User: An arginine sits on a helix among nonpolar side chains in the target, a DUF695 domain-containing protein from a Hyphomicrobiaceae bacterium. How does a nanobody meet it?

Target: MSTDWTHQLVIQFDDESGTALDDVIEFEDELMELLDGVAEVEGHDTGTGTASIIILTDRPKKLWERLEPIVEEADSKGLQPVAAAFCEIEDDEYEVLWPSDFEGEFSMM

Starting nanobody: QVQLAESGGGLVQAGGSLRLSCAASGRTYLLLSMGWFRQAPGKERDFVAGIDLYDEIIYYADSVKGRFTITRDNYKNTLYLQMDSLKPEDTAVYYCKGGQSPDLFSSKGEVWGQGTLVTVSS

Modelled complex:
């Protein structure tokens, strides 16, 4: 249990096929190792046609700047990231960081 | 995998200048720190200068403050060390280090270049 972090950063992946979750979890494990001492990977959540990784951080915009190229590498390997967004931990009003032309409202449902 | 390659070493007279380069290739986005160490014959590697790439904090050893400047070119994935007002005691093999921790002294994901020799003559 961690209570020191102020924000969550969410990276969402397409999973319309229902076959991406294992790959998302593998990527989650990579992020856990990479971010040890920097941020806390809380886990993942599944929605309708999506899977999301949830990362706790004090600096979500800064963290995304470091993670964006790693997420782009995962995309090139067939993991289909569709959005990155953040909010304060006890809030449910997300701000989308990526893509810059994101349309609509971000939802983990 | 990340690979590092140093260049720019050579022979220079005391008071002179050199610029060292460290080209990073491979999965360079994994690096959270980069820096320079040096090793004179028969001595251990000593810290020279480093960058915490996450917090963007630059550190220098006391012996080089005011004379050396570390910089990074994100487009080329290249780390530089501008060395001014060189002294004979700066003579060493200079090594570039990268790591996957913001702490440059951590061994997490550490990688080293092969080194480049700097000789400062009196």

Expert: That is Arg66, and the binder's Leu31 and Tyr54 both touch it. Numbering runs sequentially along each chain, not by an antibody scheme. Changed residues are always the binder's, and their contact partners the target's. All structures and binding effects here are a model's plausible estimates, not measurements.

User: What does the first step, Leu53Val in CDR2, do?

Expert: It is predicted to bind much worse. Leu53 only grazes Arg66, and the valine variant has no reliable pose, so contacts don't explain the drop.

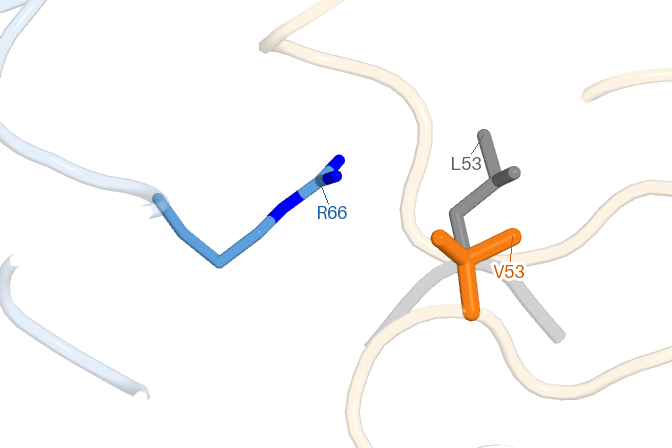
Leu53Val near Arg66, with the old side chain gray, the new orange and target residues blue. The close-ups each come from a single predicted structure, whose polar contacts are dashed; the text counts only contacts that most of the models share.

User: And Leu30Phe in CDR1?

Expert: Predicted affinity decreases. Leu30 rests against Leu34 and Ile70. A ring may fit poorly there in this design, though its placement is uncertain.

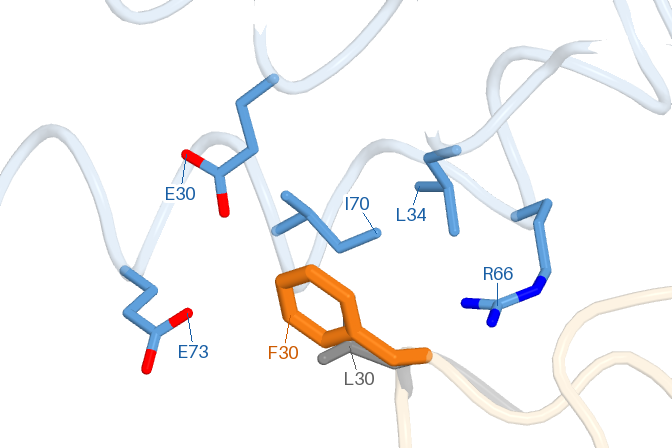
Leu30Phe with the target's Leu34, Arg66 and Ile70.

User: What about Gln100Arg, Leu104Pro and Lys108Ala in CDR3?

Expert: They are predicted to weaken binding greatly. Gln100 brushes Leu34, Leu104 has no lasting contact, and Lys108 hydrogen-bonds to the backbone of Glu33 and Leu34, which alanine's side chain cannot do. No clear pose emerges, and no single change can be blamed.

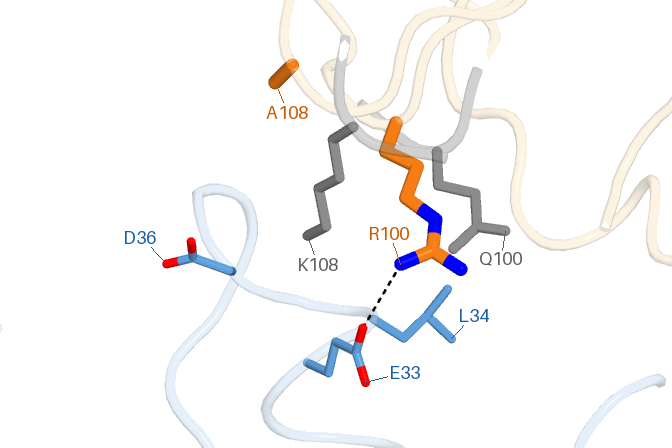
Lys108Ala and Gln100Arg near Glu33, Leu34 and Asp36.

User: Arg27Gly with Leu53Asp and Tyr54Asn?

Expert: Predicted affinity falls sharply, leaving no dependable pose. Glycine gives up Arg27's salt bridge to Glu73, and asparagine lacks the ring that lies against Val38, Arg59, Lys62, Leu63 and Arg66. Either loss could matter, as could the aspartate.

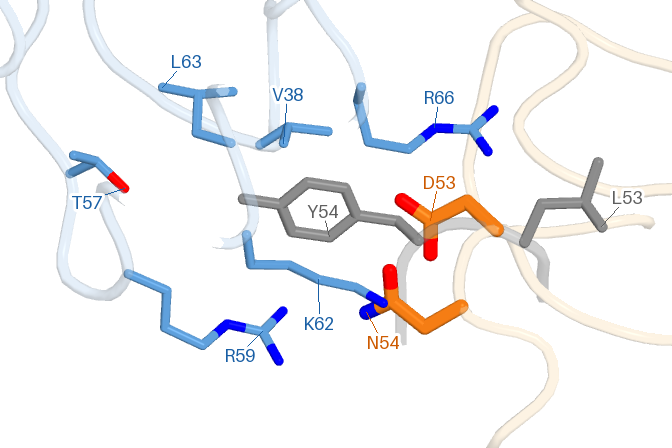
Tyr54Asn and Leu53Asp on the earlier pose, near Val38, Arg59, Lys62 and Arg66.

User: And Leu53Asp alone?

Expert: It too is predicted to bind much worse. An acid near Arg66 looks attractive, but the model cannot place this variant securely.

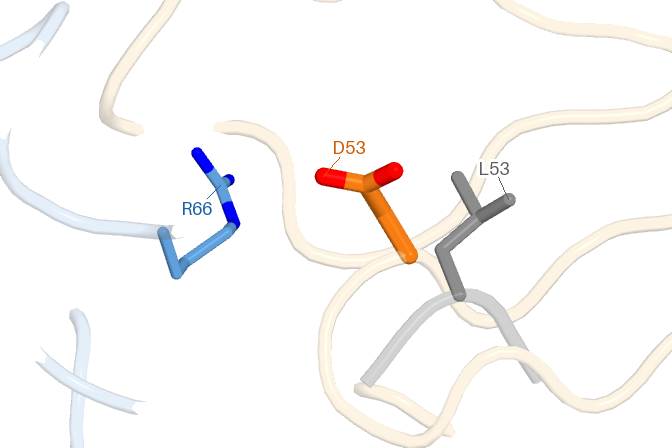
Leu53Asp beside Arg66.

User: How does Leu32Ile in CDR1 fare?

Expert: It is predicted to weaken binding. Leu32 only skims Val38 and Arg66, and the new pose is uncertain. Branching nearer the backbone might disturb the loop.

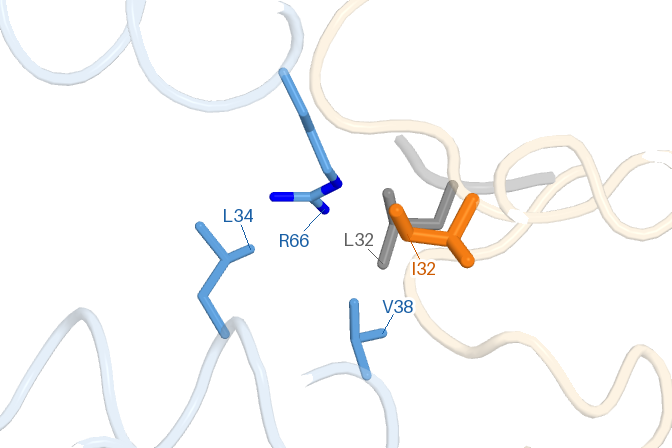
Leu32Ile near Leu34, Val38 and Arg66.

User: What about Leu53Glu?

Expert: Predicted affinity decreases, again without a trustworthy pose. Neither acid turns closeness to Arg66 into an advantage.

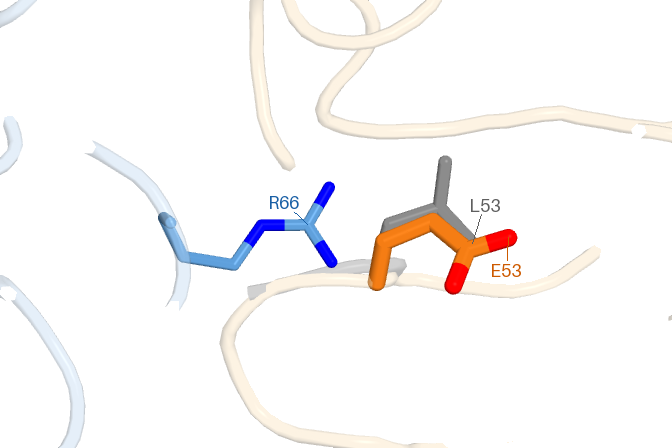
Leu53Glu beside Arg66.

User: Tyr29Arg, Leu30Gly and Asp55Glu?

Expert: The trio is predicted to bind far worse, with its position unresolved. It removes Tyr29's ring from Pro69 and Ile70, alters its hydrogen bond partnership with Glu73, strips Leu30's side chain, and lengthens the acid paired with Arg59. The starting design remains the running best.

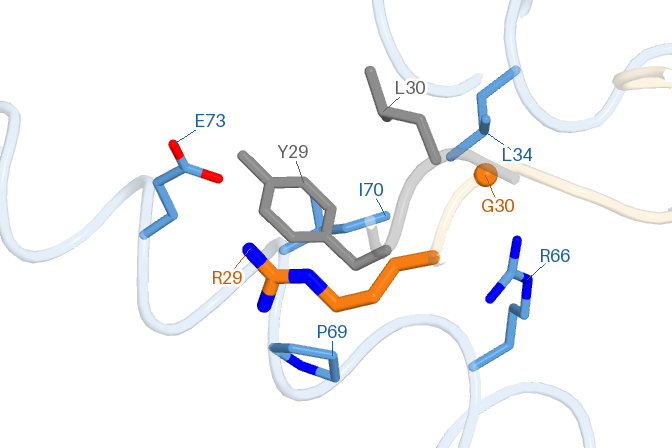
Tyr29Arg and Leu30Gly near Leu34, Pro69, Ile70 and Glu73.

User: What about Leu32Phe, Leu53Val and Pro102Thr?

Expert: Predicted affinity increases, making this the running best. The pose shifts: Val53 makes a backbone hydrogen bond with Arg66, while Thr102 keeps proline's contact with Val38 and bonds backbone to backbone with Gly37, using an amide hydrogen that proline lacks. Phe32 has no steady partner. Leu31 reaches Leu34, and Tyr29 leaves Pro69, Ile70 and Glu73. Valine alone scored against the design, so its effect seems to depend on its company.

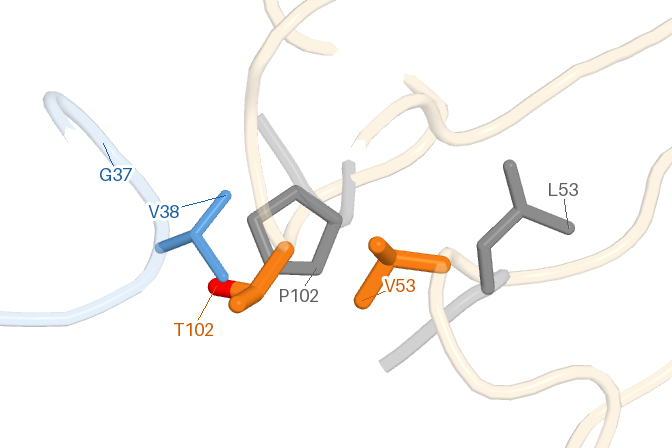
Pro102Thr and Leu53Val with Gly37 and Val38, the old binder laid onto the new pose.

User: And Leu104Pro on that design?

Expert: It is predicted to strengthen binding and is carried forward. Neither residue holds a target contact. Leu31 gains Leu67, while Gln100 and Thr102 lose their hydrogen bonds to Asp36 and Gly37. Proline may stiffen CDR3, but the contacts give no clear explanation.

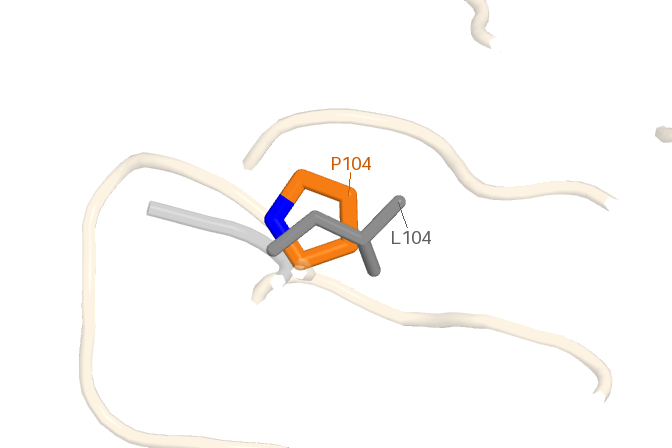
Leu104Pro, with no target residue close enough to draw.

User: Leu30Gly, Tyr54Phe and Glu56Asp?

Expert: Predicted affinity is about unchanged, so the running best stays. Gly30 loses Pro69 but retains the backbone hydrogen bond with Arg66. Phe54 covers the same residues as tyrosine, though without its backbone bond to Arg66, suggesting the hydroxyl is dispensable. Asp56 keeps the Arg59 salt bridge and adds one with Lys62. Gains and losses may cancel.

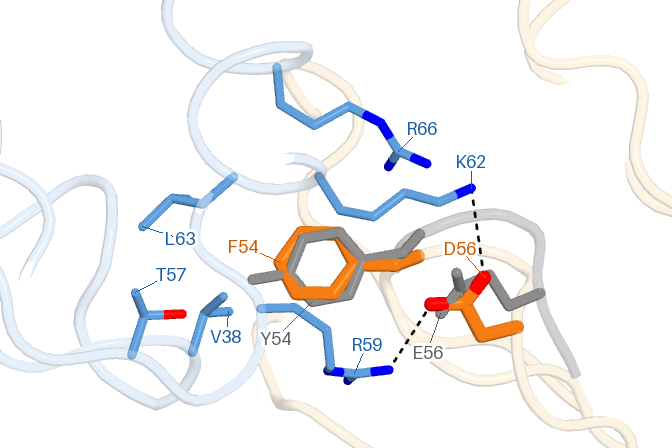
Tyr54Phe and Glu56Asp near Arg59, Lys62, Leu63 and Arg66.

User: Arg27Lys, Tyr54Thr and Thr102Arg?

Expert: These are predicted to weaken binding severely, and no convincing pose remains. Lysine keeps the charge that pairs with the target's Glu30 and Glu73, but threonine removes the broad ring at 54, and a long, charged arginine replaces the small residue against Val38. Their separate costs are unknown.

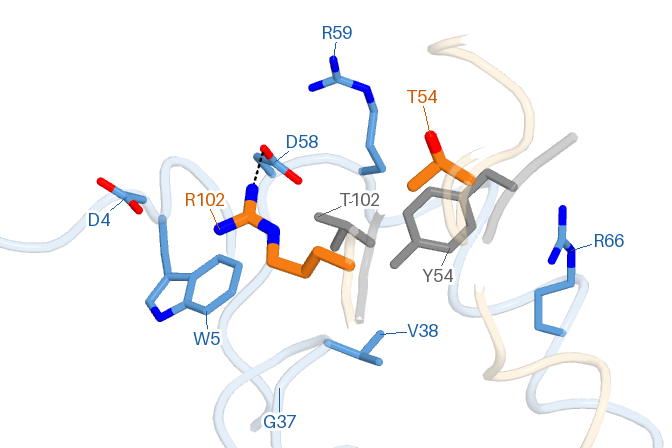
Tyr54Thr and Thr102Arg near Trp5, Val38, Arg59 and Arg66.

User: What does Arg27Glu do?

Expert: Predicted affinity drops steeply. Salt bridges to the target's Glu30 and Glu73 give way to an acid close to Glu73. Repulsion plausibly drives the accompanying shift in pose, which takes Leu31 off Leu34.

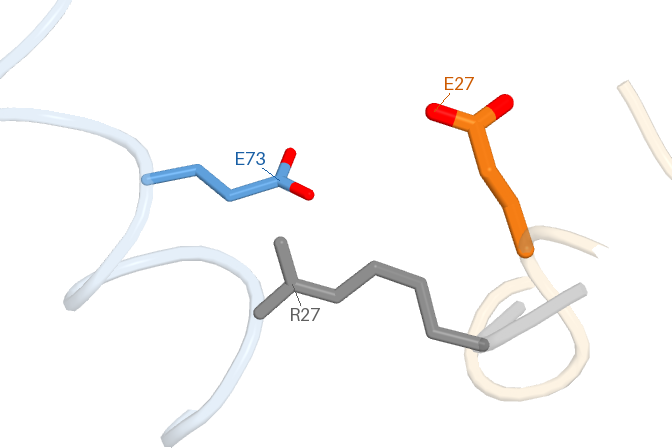
Arg27Glu by Glu73, the old binder laid onto the new pose.

User: And Arg27Glu with Leu31Tyr and Asp55Arg?

Expert: This is predicted to bind much worse, in a shifted pose. Glu27 again faces Glu73, and Arg55 trades aspartate's salt bridge with Arg66 for a like charge near Arg59. Tyr31 makes a backbone bond with Arg66 but loses leucine's packing, including Leu34, Leu35 and Leu67. Arg27Glu alone already causes a large predicted loss.

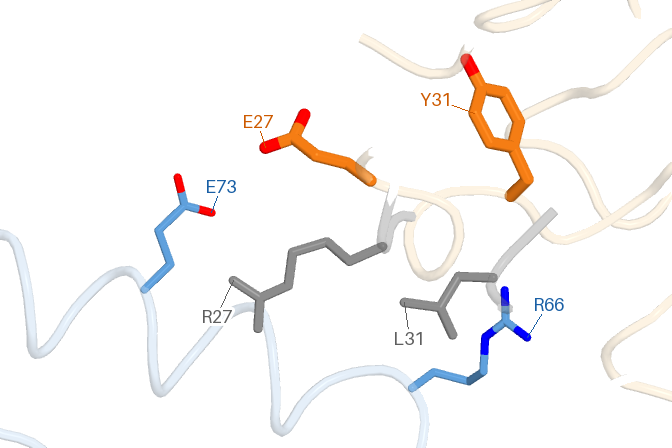
Leu31Tyr and Arg27Glu near Arg66 and Glu73, the old binder laid onto the new pose.

User: What about Leu30Phe on the running best?

Expert: Here it is predicted to bind better, and it is kept. Leucine touches Pro69, whereas the ring spreads over Leu34, Arg66 and Ile70, preserving the backbone bond with Arg66. Leu31 gains Val38, and Asp52 pairs with Arg59. The same change lowered predicted affinity at the start, so the intervening shift in pose may have made room.

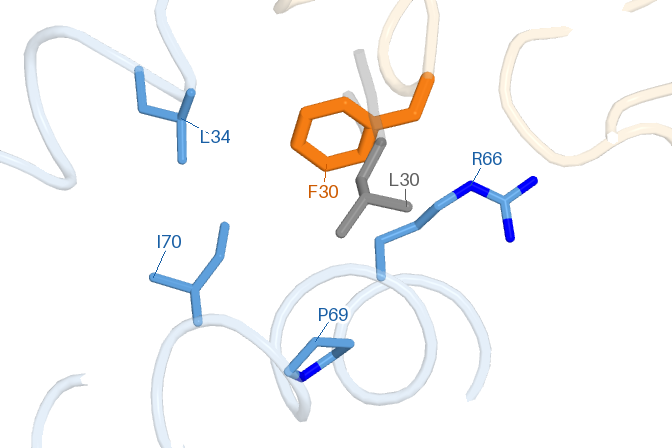
Leu30Phe among Leu34, Arg66, Pro69 and Ile70.

User: Glu56His in CDR2?

Expert: It is predicted to weaken binding greatly. Glu56 forms a salt bridge with Arg59 and leans on Lys62, while the mostly neutral histidine just grazes Arg59. Asp52 also loses its bridge there, so this basic patch appears to need an acid.

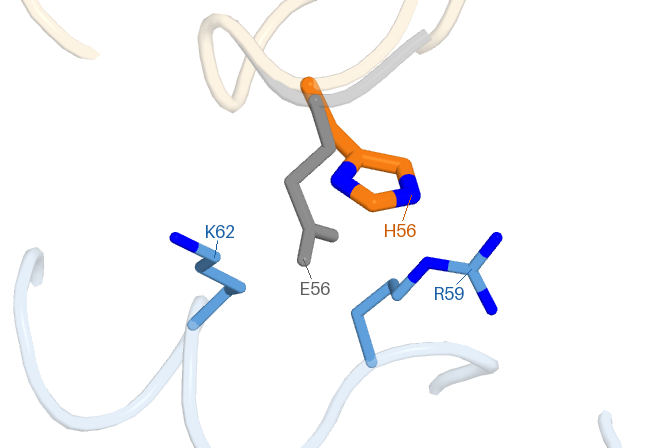
Glu56His near Arg59 and Lys62.

User: Phe30Leu, Pro104Leu and Phe105Tyr?

Expert: Predicted affinity decreases sharply. Leu30 returns to Pro69, giving up the ring's packing on Leu34, Arg66 and Ile70. Positions 104 and 105 have no steady contact before or after. Undoing two favorable changes probably contributes, while the tyrosine's part is unknown.

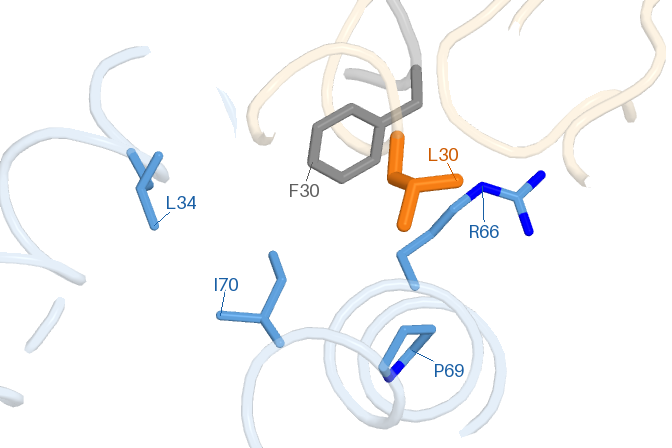
Phe30Leu among Leu34, Arg66, Pro69 and Ile70.

User: And Leu31Phe?

Expert: It is predicted to bind far worse. Leucine nestles against Leu34, Leu35 and Val38, whereas phenylalanine makes only a backbone bond with Arg66. The pose shifts and Phe30 loses Arg66, suggesting the ring is too bulky for this spot.

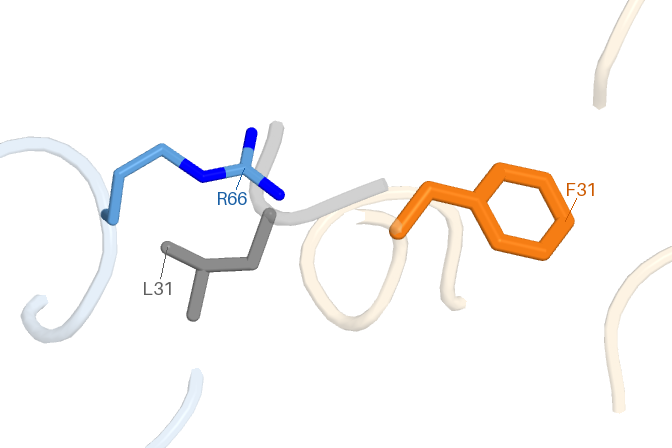
Leu31Phe near Arg66, the old binder laid onto the new pose.

User: Which design comes out best overall?

Expert: The one carrying Leu30Phe, Leu32Phe, Leu53Val, Pro102Thr and Leu104Pro. It is predicted to bind far better than the start, with a confidently modelled interface.

Final nanobody: QVQLAESGGGLVQAGGSLRLSCAASGRTYFLFSMGWFRQAPGKERDFVAGIDVYDEIIYYADSVKGRFTITRDNYKNTLYLQMDSLKPEDTAVYYCKGGQSTDPFSSKGEVWGQGTLVTVSS

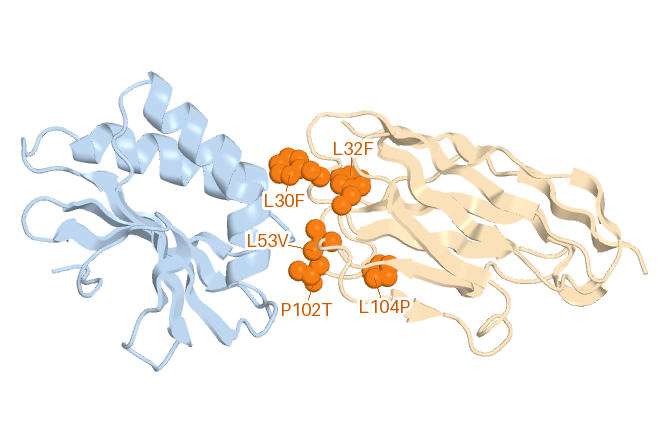
The final complex, target pale blue and binder pale orange, with side chains that differ from the start as orange spheres.

User: So what does this target want from a binder?

Expert: The predictions favor nonpolar packing around the target's Arg66, flanked by matched charges. In the final pose, that means phenylalanine at binder position 30 against Leu34 and Ile70, leucine at 31 against Leu34, Leu35 and Val38, and an aromatic ring at 54 across Arg59, Lys62, Leu63 and Arg66. The binder's Phe30 and Val53 also make backbone hydrogen bonds with Arg66.

Acids at 52 and 56 pair with Arg59, and another at 55 with Arg66. In CDR3, Gln100 bonds to the backbone of Leu34 and Asp36, Thr102 rests on Trp5 and Val38, and Lys108 pairs with Asp36, while proline at 104 seems to help indirectly.

The predictions argue against acids at 27 or 53, rings at 31 and loss of the acid at 56. Small polar residues at 54 are suspect too, though seen only in combinations. Preferences at 30 and 53 depend on the rest of the design, so judge each change in its setting.